A phenylalanine on a β-strand stands out at this site on membrane-associated Zn-dependent protease 1 from Pseudomonas. Nearby lie a methionine, a glycine- and serine-rich stretch of strand, and a helix bearing leucines and an arginine. The binder is a 94-residue miniprotein. All structures and outcomes here come from computation, and none was measured in an experiment.

Target sequence: MRKKSLSCLAGVALAFGYSMSSSAAPELHLNFHMGGSSGGQSFVGGTLINSGDAPVAHGYVVVTLLDAQCHPLKSVLEHFANIPAGEKLGFRVPINGALKRYRLASVKGFDAEGFEVMAVDDNAELLKGREPADREYCAKAREAVVQRE

Starting binder, the first working design: GSSSSLSPEQRELLDALERFGGSPDDVDRLMKVPKQFFGGPPVMERLFNAIKQLNDALQEAKDAGPDEEEKRAAALARARELIEQIKRILRAAQ

Modelled complex:
């Protein structure tokens, strides 16, 4: 093996250039959310974090409202704009009427070219662990209604 | 009797705040307290804002690197102040 093995050294130099080819990417995290109210106006508010190295140009959150018996009522969508790399954004989804229960059903973000970014719900494992207790609560709430009738 | 005005979620939060000692495990535990509502009205804006700021401080403490002890300590100090504020708000509601 003569010249072809030595040409791998040039490939190594190009591979060093290729190892620098990692691209900037946004990474959207739904870090925190809960229900609140201000001046009689109910809302679901929270924090979005862009932990990536490129901006999230815009996006939205979707909240599904639930009644006291955990039946889905409707979904509400709220847009957000620009979250620069490494920064966070507070959001509030205004809710008409009383907020009883909810699920934050989805979060989506898009880069400046309009491509969907990576989005992670930081609460997903916690809420999965709470599912048995949540189901029990909802079943009990439904039973309480039947007993009153 | 049972005249407590705290929801189960608010009681769980209060219990977790009482146990906070500032360790990394305490930070993780407190960040994992449920944030959804189960029944009843939403929390007042003052309580919401304090809990949000506490979450921010805990996240800063968690994100501080091995050679950023001053940043981590400052974040934990802010967290402790917010914990006392939230305790006062919750206790006043009982």
């Amino acid at each position: 093996m003569r010249k072809k093995s030595l040409s791998c050294l040039a490939g190594v130099a190009l591979a060093f250039g290729y190892s620098m080819s990692s691209s900037a990417a946004p990474e959207l995290h739904l870090n925190f959310h809960m229900g609140g109210s201000s001046g009689g106006q109910s809302f679901v508010g929270g924090t979005l974090i862009n932990s990536g190295d490129a901006p999230v140009a815009h996006g939205y959150v979707v909240v599904t409202l639930l009644d006291a018996q955990c039946h889905p009522l409707k979904s509400v969508l709220e847009h957000f704009a620009n979250i620069p790399a490494g920064e966070k954004l507070g959001f509030r989804v205004p809710i008409n009427g009383a907020l009883k229960r909810y699920r934050l059903a989805s979060v989506k973000g898009f880069d400046a070219e309009g491509f969907e970014v990576m989005a992670v719900d930081d609460n997903a494992e916690l809420l999965k662990g709470r599912e048995p207790a949540d189901r029990e609560y909802c079943a009990k709430a439904r039973e309480a209604v039947v007993q009153r009738e | 009797g049972s005249s407590s005005s705290l929801s189960p979620e608010q009681r769980e939060l209060l219990d977790a705040l009482e146990r906070f000692g500032g360790s990394p495990d305490d930070v993780d535990r407190l960040m994992k307290v449920p944030k959804q509502f189960f029944g009843g009205p939403p929390v007042m804006e003052r309580l919401f804002n304090a809990i949000k700021q506490l979450n921010d401080a805990l996240q800063e403490a968690k994100d501080a690197g091995p050679d950023e002890e001053e940043k981590r300590a400052a974040a934990l100090a802010r967290a402790r102040e917010l914990i006392e504020q939230i305790k006062r708000i919750l206790r006043a509601a009982q």

What does F37Y+N55Q+Q59K do to the starting binder?

Result: Predicted binding is greatly reduced. Binder Phe37 had rested on target Met34, while binder Asn55 and Gln59 hydrogen-bonded to target Asn31. None of the replacements holds a steady contact, and the binder sits differently, so the loss cannot be assigned to one substitution.

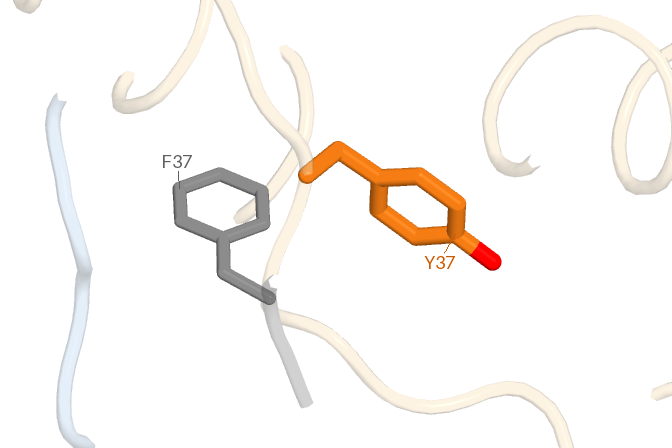
Close-up of F37Y, with the old binder laid onto the new pose, the old side chain gray and the new orange; target residues would be blue, but none is near enough to draw. Here and below, any dashes link polar atoms that lie close in one sampled model; the description keeps to bonds found in a majority of the models.

How does F38I+R46E+K52F fare?

Result: The modelled interaction gets stronger. Binder Phe38 only grazed the target, whereas Ile38 nestles against target Phe32, His33, Asn123 and Leu127, with a backbone hydrogen bond to Arg130. Binder Phe52 extends the old lysine's contact with target Phe32 to His33, Met34, Gly45 and Gly46. Binder position 46 makes no lasting contact either way. Better nonpolar packing probably explains the gain, though no substitution is isolated. This variant becomes the working design.

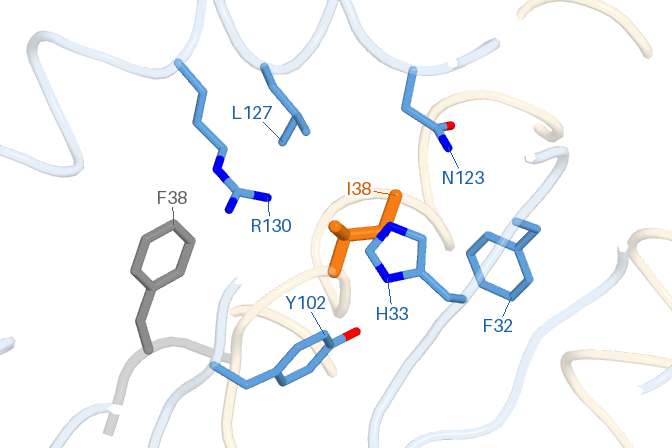
F38I, with the old binder laid onto the new pose, among target Phe32, His33, Asn123, Leu127 and Arg130.

What happens with I38E?

Result: Predicted binding is essentially unchanged. Binder Glu38 keeps most of the isoleucine's contacts and hydrogen-bonds to target Asn123, but leaves Leu127 and approaches the like-charged Asp121. These effects may cancel. Ile38 stays.

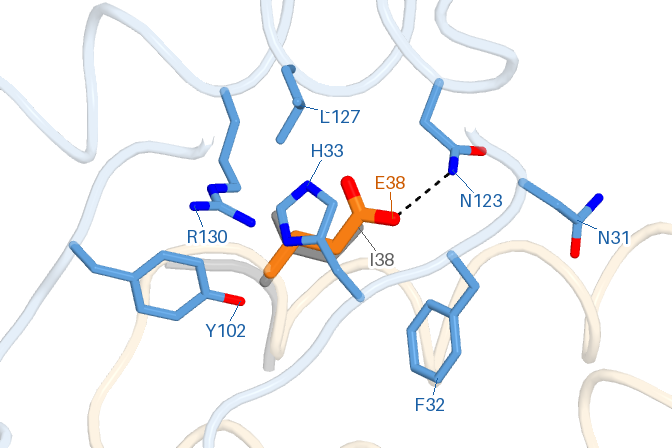
I38E beside target Phe32, His33, Asn123 and Leu127.

What is the effect of K35Q+G39Q+G40L?

Result: The variant is predicted to weaken binding. Binder Gln35 retains target Leu126 but loses the lysine's contacts with Phe32 and Asn123. Binder Gln39 adds packing around target Tyr102, yet gives up the glycine's backbone-to-backbone hydrogen bond to it. Binder Leu40, like the glycine before it, only skims the surface. The added bulk apparently fails to repay the lost bonds.

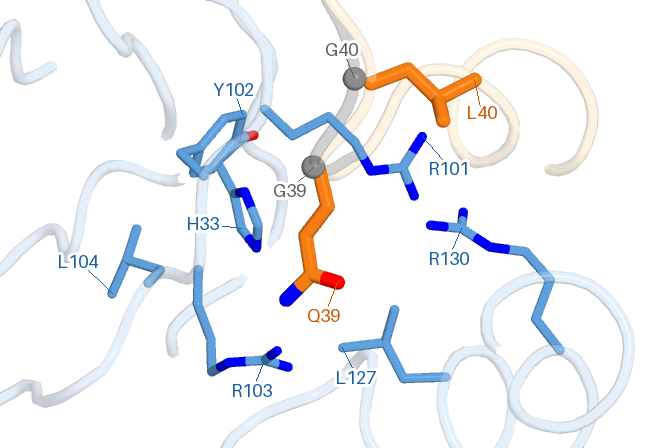
G39Q+G40L near target Arg101, Tyr102, Arg103 and Leu127.

And K35I+P42M+I51N?

Result: Predicted affinity decreases sharply. Binder Asn51 hardly reaches target Met34, where isoleucine had covered both it and Phe32. Binder Ile35 loses target Phe32 and Asn123, though its backbone bonds to Arg130. Binder Met42 keeps the proline's neighbours, target Gly35, Gly36 and Leu99. Lost nonpolar cover and a looser loop are both plausible causes.

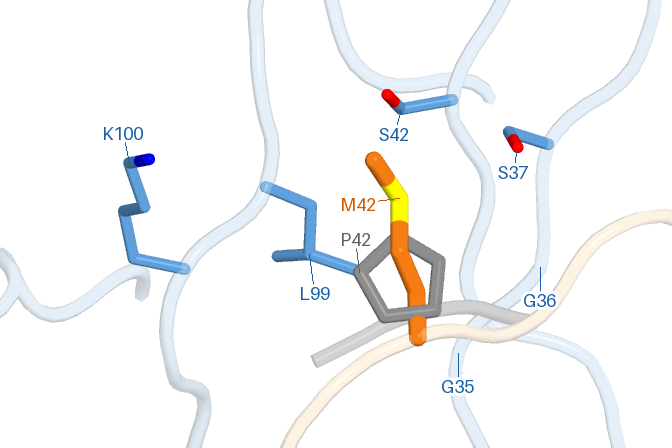
P42M against target Gly35, Gly36, Ser37 and Leu99.

Where does K32S+V43A+N55Y lead?

Result: The modelled interaction stays about level. Binder Ala43 gives up the valine's packing on target Met34 but preserves its backbone hydrogen bonds to Gly35 and Ser37, suggesting that the main chain matters most here. Binder Tyr55 touches target Phe32 as the asparagine did, and binder position 32 remains out of steady contact. The variant is not adopted.

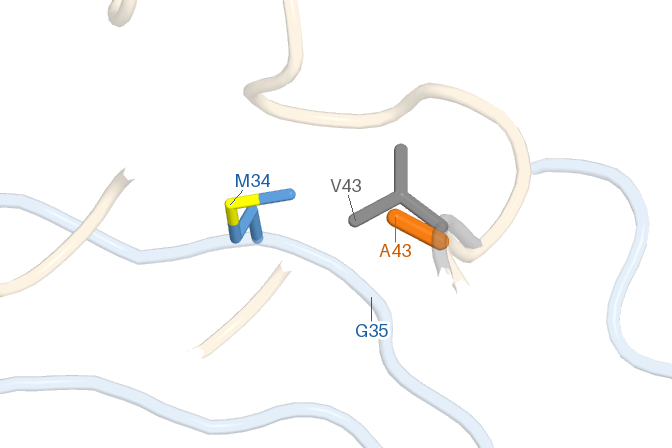
V43A next to target Met34 and Gly35.

What about F37Q on its own?

Result: Predicted affinity hardly moves. Gln37, in the binder's second helix, lies against target Met34 just as the phenylalanine did, so this contact does not seem to need a ring. The working design keeps Phe37.

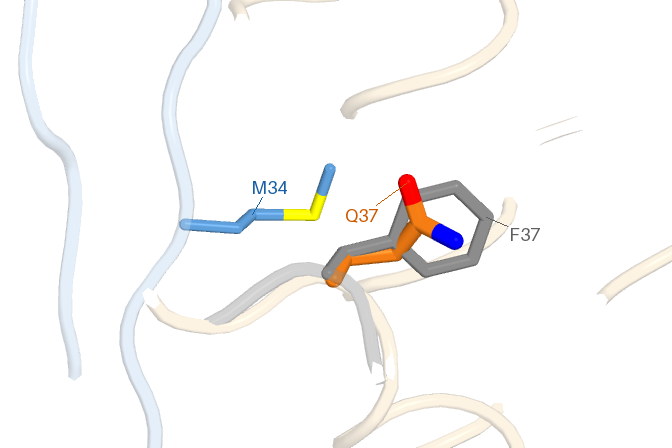
F37Q beside target Met34.

How does the interface respond to K35M+Q36K+F48N?

Result: This combination is predicted to impair binding severely. Phe48, in the binder's third helix, had lain across target Met34, Gly35, Gly36, Phe43 and Gly45. Glycines leave a flat surface suited to a ring, and the small, polar Asn48 probably covers it poorly despite hydrogen-bonding to the Gly35 backbone. Binder Met35 also loses a hydrogen bond to target Asn123, and binder Lys36 drops a faint contact with Arg130, so the cost may be shared.

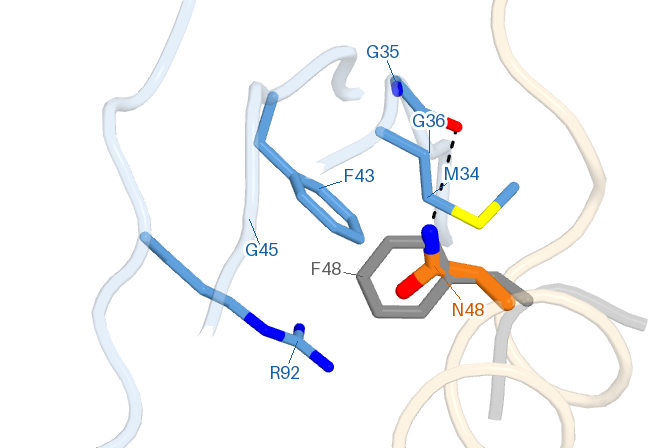
F48N over target Met34, Gly35, Gly36, Phe43 and Gly45.

What follows from G39M+P42N+E45Q?

Result: Predicted binding is drastically reduced, and the binder cannot be placed reliably. In the working design, binder Gly39 bonds to target Tyr102, binder Pro42 sits on target Gly35, Gly36 and Leu99, and binder Glu45 forms a salt bridge with target Arg92. Replacing the glycine and proline may reshape the loop, and glutamine lacks the charge for that bridge, but these explanations remain untested.

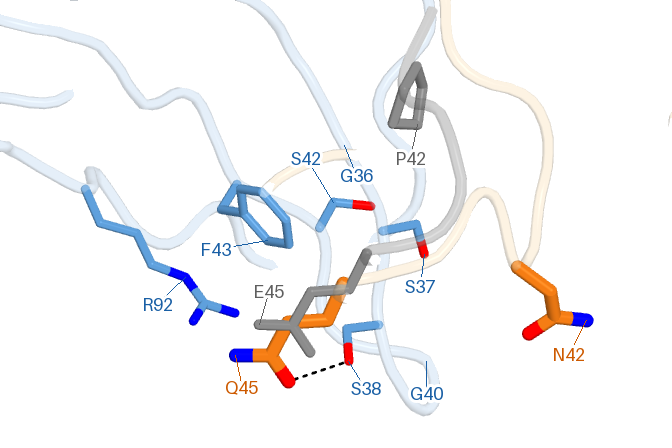
E45Q+P42N near target Gly36, Ser37, Ser38 and Arg92.

What does E45L+N49R+F52Y change?

Result: Predicted binding is much the same. Binder Leu45 and Arg49 forfeit the salt bridge and hydrogen bond to target Arg92, although Leu45 keeps its backbone bond to Ser37 and packs against Phe43. Binder Tyr52 stays on target Phe32 and adds hydrogen bonds to Thr47 and the nearby backbone. Either the Arg92 links are dispensable or these gains offset them. The working design stands.

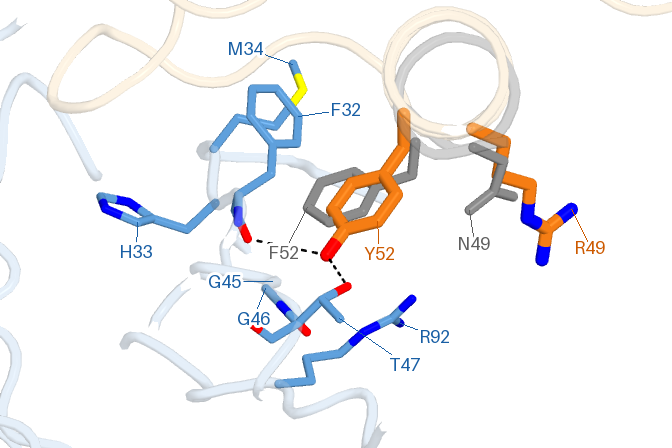
F52Y+N49R with target Phe32, Gly46, Thr47 and Arg92.

How does F37Y+F48V+F52H turn out?

Result: The modelled interaction gets far weaker, with no trustworthy placement of the binder. All three binder phenylalanines had touched target Met34. Valine is much shorter, and histidine and tyrosine are more polar, so erosion of the nonpolar centre of the interface is a reasonable guess.

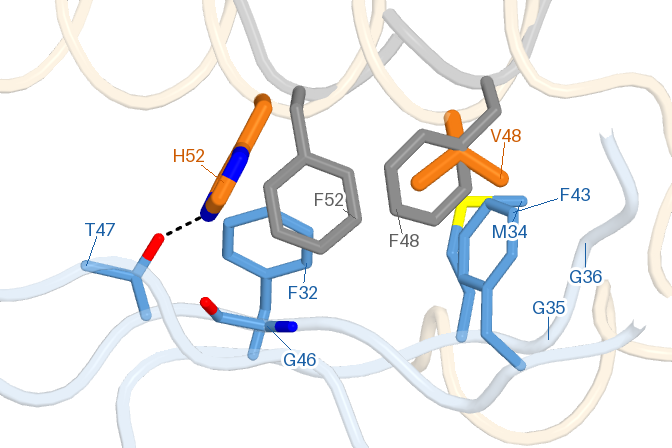
F52H+F48V near target Phe32, Met34, Gly35 and Phe43.

What comes of M44P?

Result: The substitution is predicted to improve binding. Both residues merely brush target Ser37, and binder Lys35 even loses its hydrogen bond to target Asn123, so contacts do not explain the gain. Proline restricts the backbone and may steady the loop between binder Val43 and Glu45, which both bond to the target strand. The working design now carries Pro44.

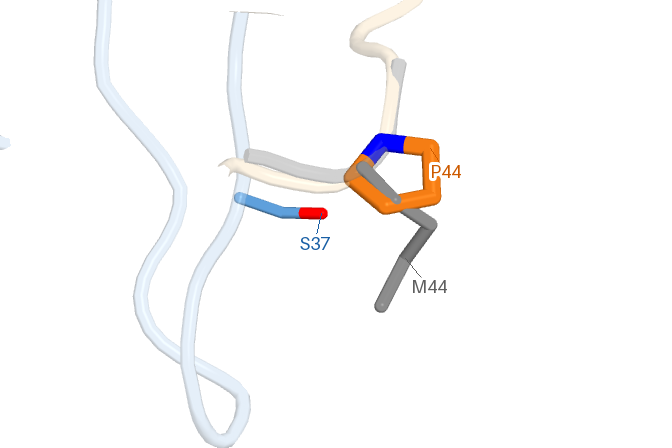
M44P beside target Ser37.

Does P34A make a difference?

Result: Predicted affinity holds roughly steady. Ala34, in the binder's second helix, meets target Phe32 as the proline did, and neighbouring Lys35 regains its bond to target Asn123. Either small nonpolar residue appears adequate, and Pro34 is retained.

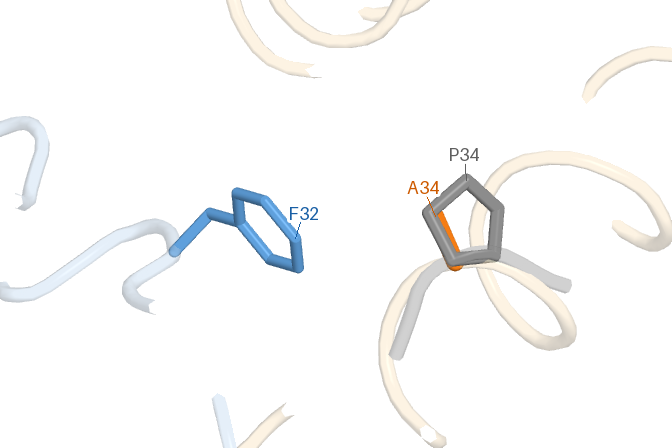
P34A against target Phe32.

What is the outcome of I38Q+F52Y+N55Y?

Result: Predicted affinity decreases. Binder Gln38 hydrogen-bonds to target Asn123 but lets go of Phe32 and Leu127. Binder Tyr52 shifts from target Phe32 and Met34 toward Thr47, while binder Tyr55 leans more closely on Phe32. Glutamate at 38 and each tyrosine appeared in neutral variants, so the likely problem is two side chains leaving Phe32 together.

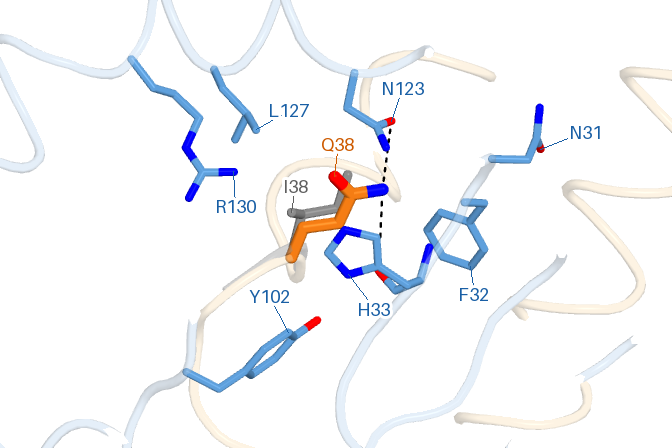
I38Q among target Phe32, His33, Asn123 and Leu127.

How does K35R+I51L+F52Y compare?

Result: Predicted binding is effectively unchanged. Binder Arg35 trades target Leu126 for Phe32 and hydrogen bonds to Asn31, Asn123 and Arg130. Binder Leu51 keeps only target Met34, while binder Tyr52 keeps Phe32 and Gly46 and reaches Gly90. The new contacts may balance the packing that binder positions 34, 38 and 51 lose on target Phe32. Nothing is carried forward.

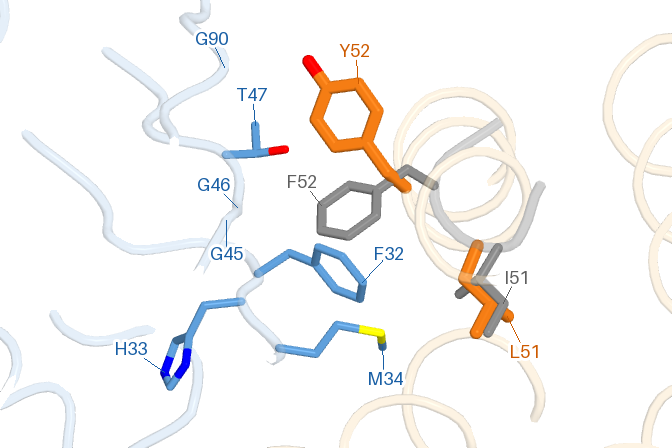
F52Y+I51L around target Phe32, Met34, Gly46 and Gly90.

What does P44A+E45D+F52Y bring?

Result: The modelled interaction gets weaker. The shorter binder Asp45 still bonds to target Ser37 and Ser38 but forms no salt bridge with Arg92. Binder Ala44, still marginal to the interface, removes the proline's constraint, and binder Tyr52 swaps target Met34 for a hydrogen bond to Thr47. An earlier variant lost the bridge without net cost, so loop flexibility may contribute.

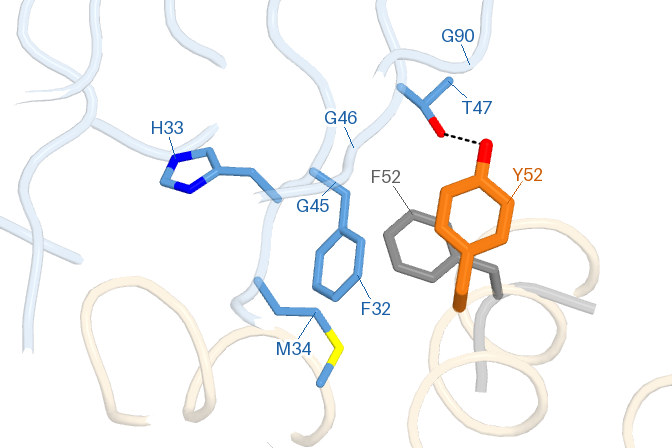
F52Y near target Phe32, Met34, Gly46 and Thr47.

What happens when G39F is made alone?

Result: It is predicted to impair binding. Binder Phe39 reaches target Leu66, Arg101, Asp134 and Cys138, but the glycine's backbone hydrogen bonds to Tyr102 disappear. Having no side chain probably lets the loop approach closely enough to make those bonds, and the new packing does not compensate.

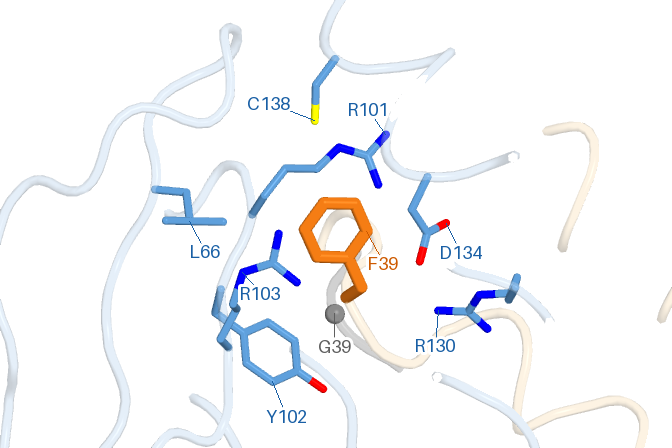
G39F among target Leu66, Arg101, Tyr102, Asp134 and Cys138.

What is the effect of K35E+G39I+F52A?

Result: Predicted affinity decreases steeply, and the binder shifts. Binder Glu35 leaves target Leu126 and lies near the like-charged Glu131. Binder Ile39 exchanges the bonds to target Tyr102 for contact with Asp134 and Tyr137, and binder Ala52 retains only target Phe32. Repulsion, lost backbone bonds and lost ring packing could all contribute.

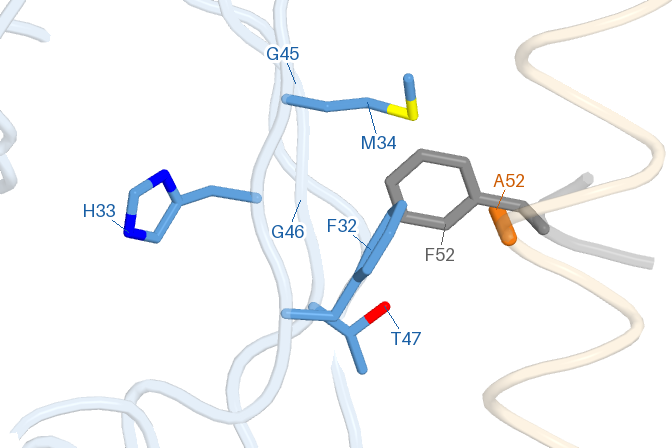
F52A near target Phe32, Met34 and Gly46.

The best design overall carries F38I+M44P+R46E+K52F. It has a confidently modelled interface and is predicted to bind far more strongly than the starting binder.

Final sequence: GSSSSLSPEQRELLDALERFGGSPDDVDRLMKVPKQFIGGPPVPEELFNAIFQLNDALQEAKDAGPDEEEKRAAALARARELIEQIKRILRAAQ

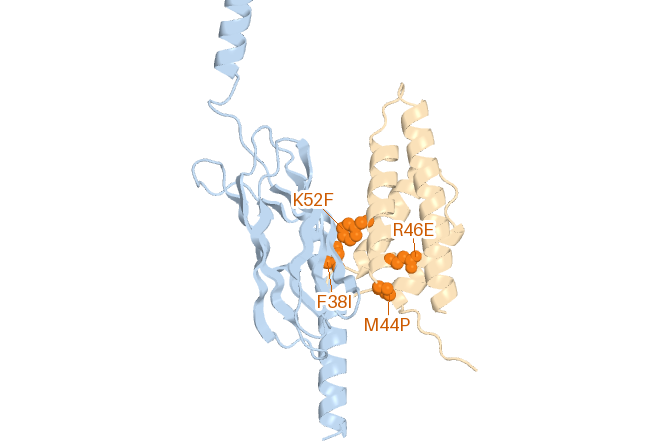
The final complex, with the target pale blue, the binder pale orange and side chains that differ from the start as orange spheres.

What does this target want from a binder?

The predictions favor nonpolar cover over target Phe32, Met34 and the adjoining glycines: phenylalanine at binder position 48, isoleucine or leucine at 51, and phenylalanine or sometimes tyrosine at 52. Binder position 38 does well with isoleucine reaching target Phe32 and Leu127, though glutamate is tolerated.

They also favor a loop that presents its backbone, with binder Gly39 bonded to target Tyr102, binder positions 43 and 45 paired with the strand at target Gly35 and Ser37, and prolines at binder 42 and 44. Binder Glu45 usefully faces target Arg92 but is not indispensable, while binder positions 34 and 37 allow some variety.

The clearest thing to avoid is bulk at binder position 39. Small or polar replacements at 48 and 51, alanine or histidine at 52, tyrosine at 37 and an acid at 35 also look unfavorable, although each was tried only alongside other substitutions.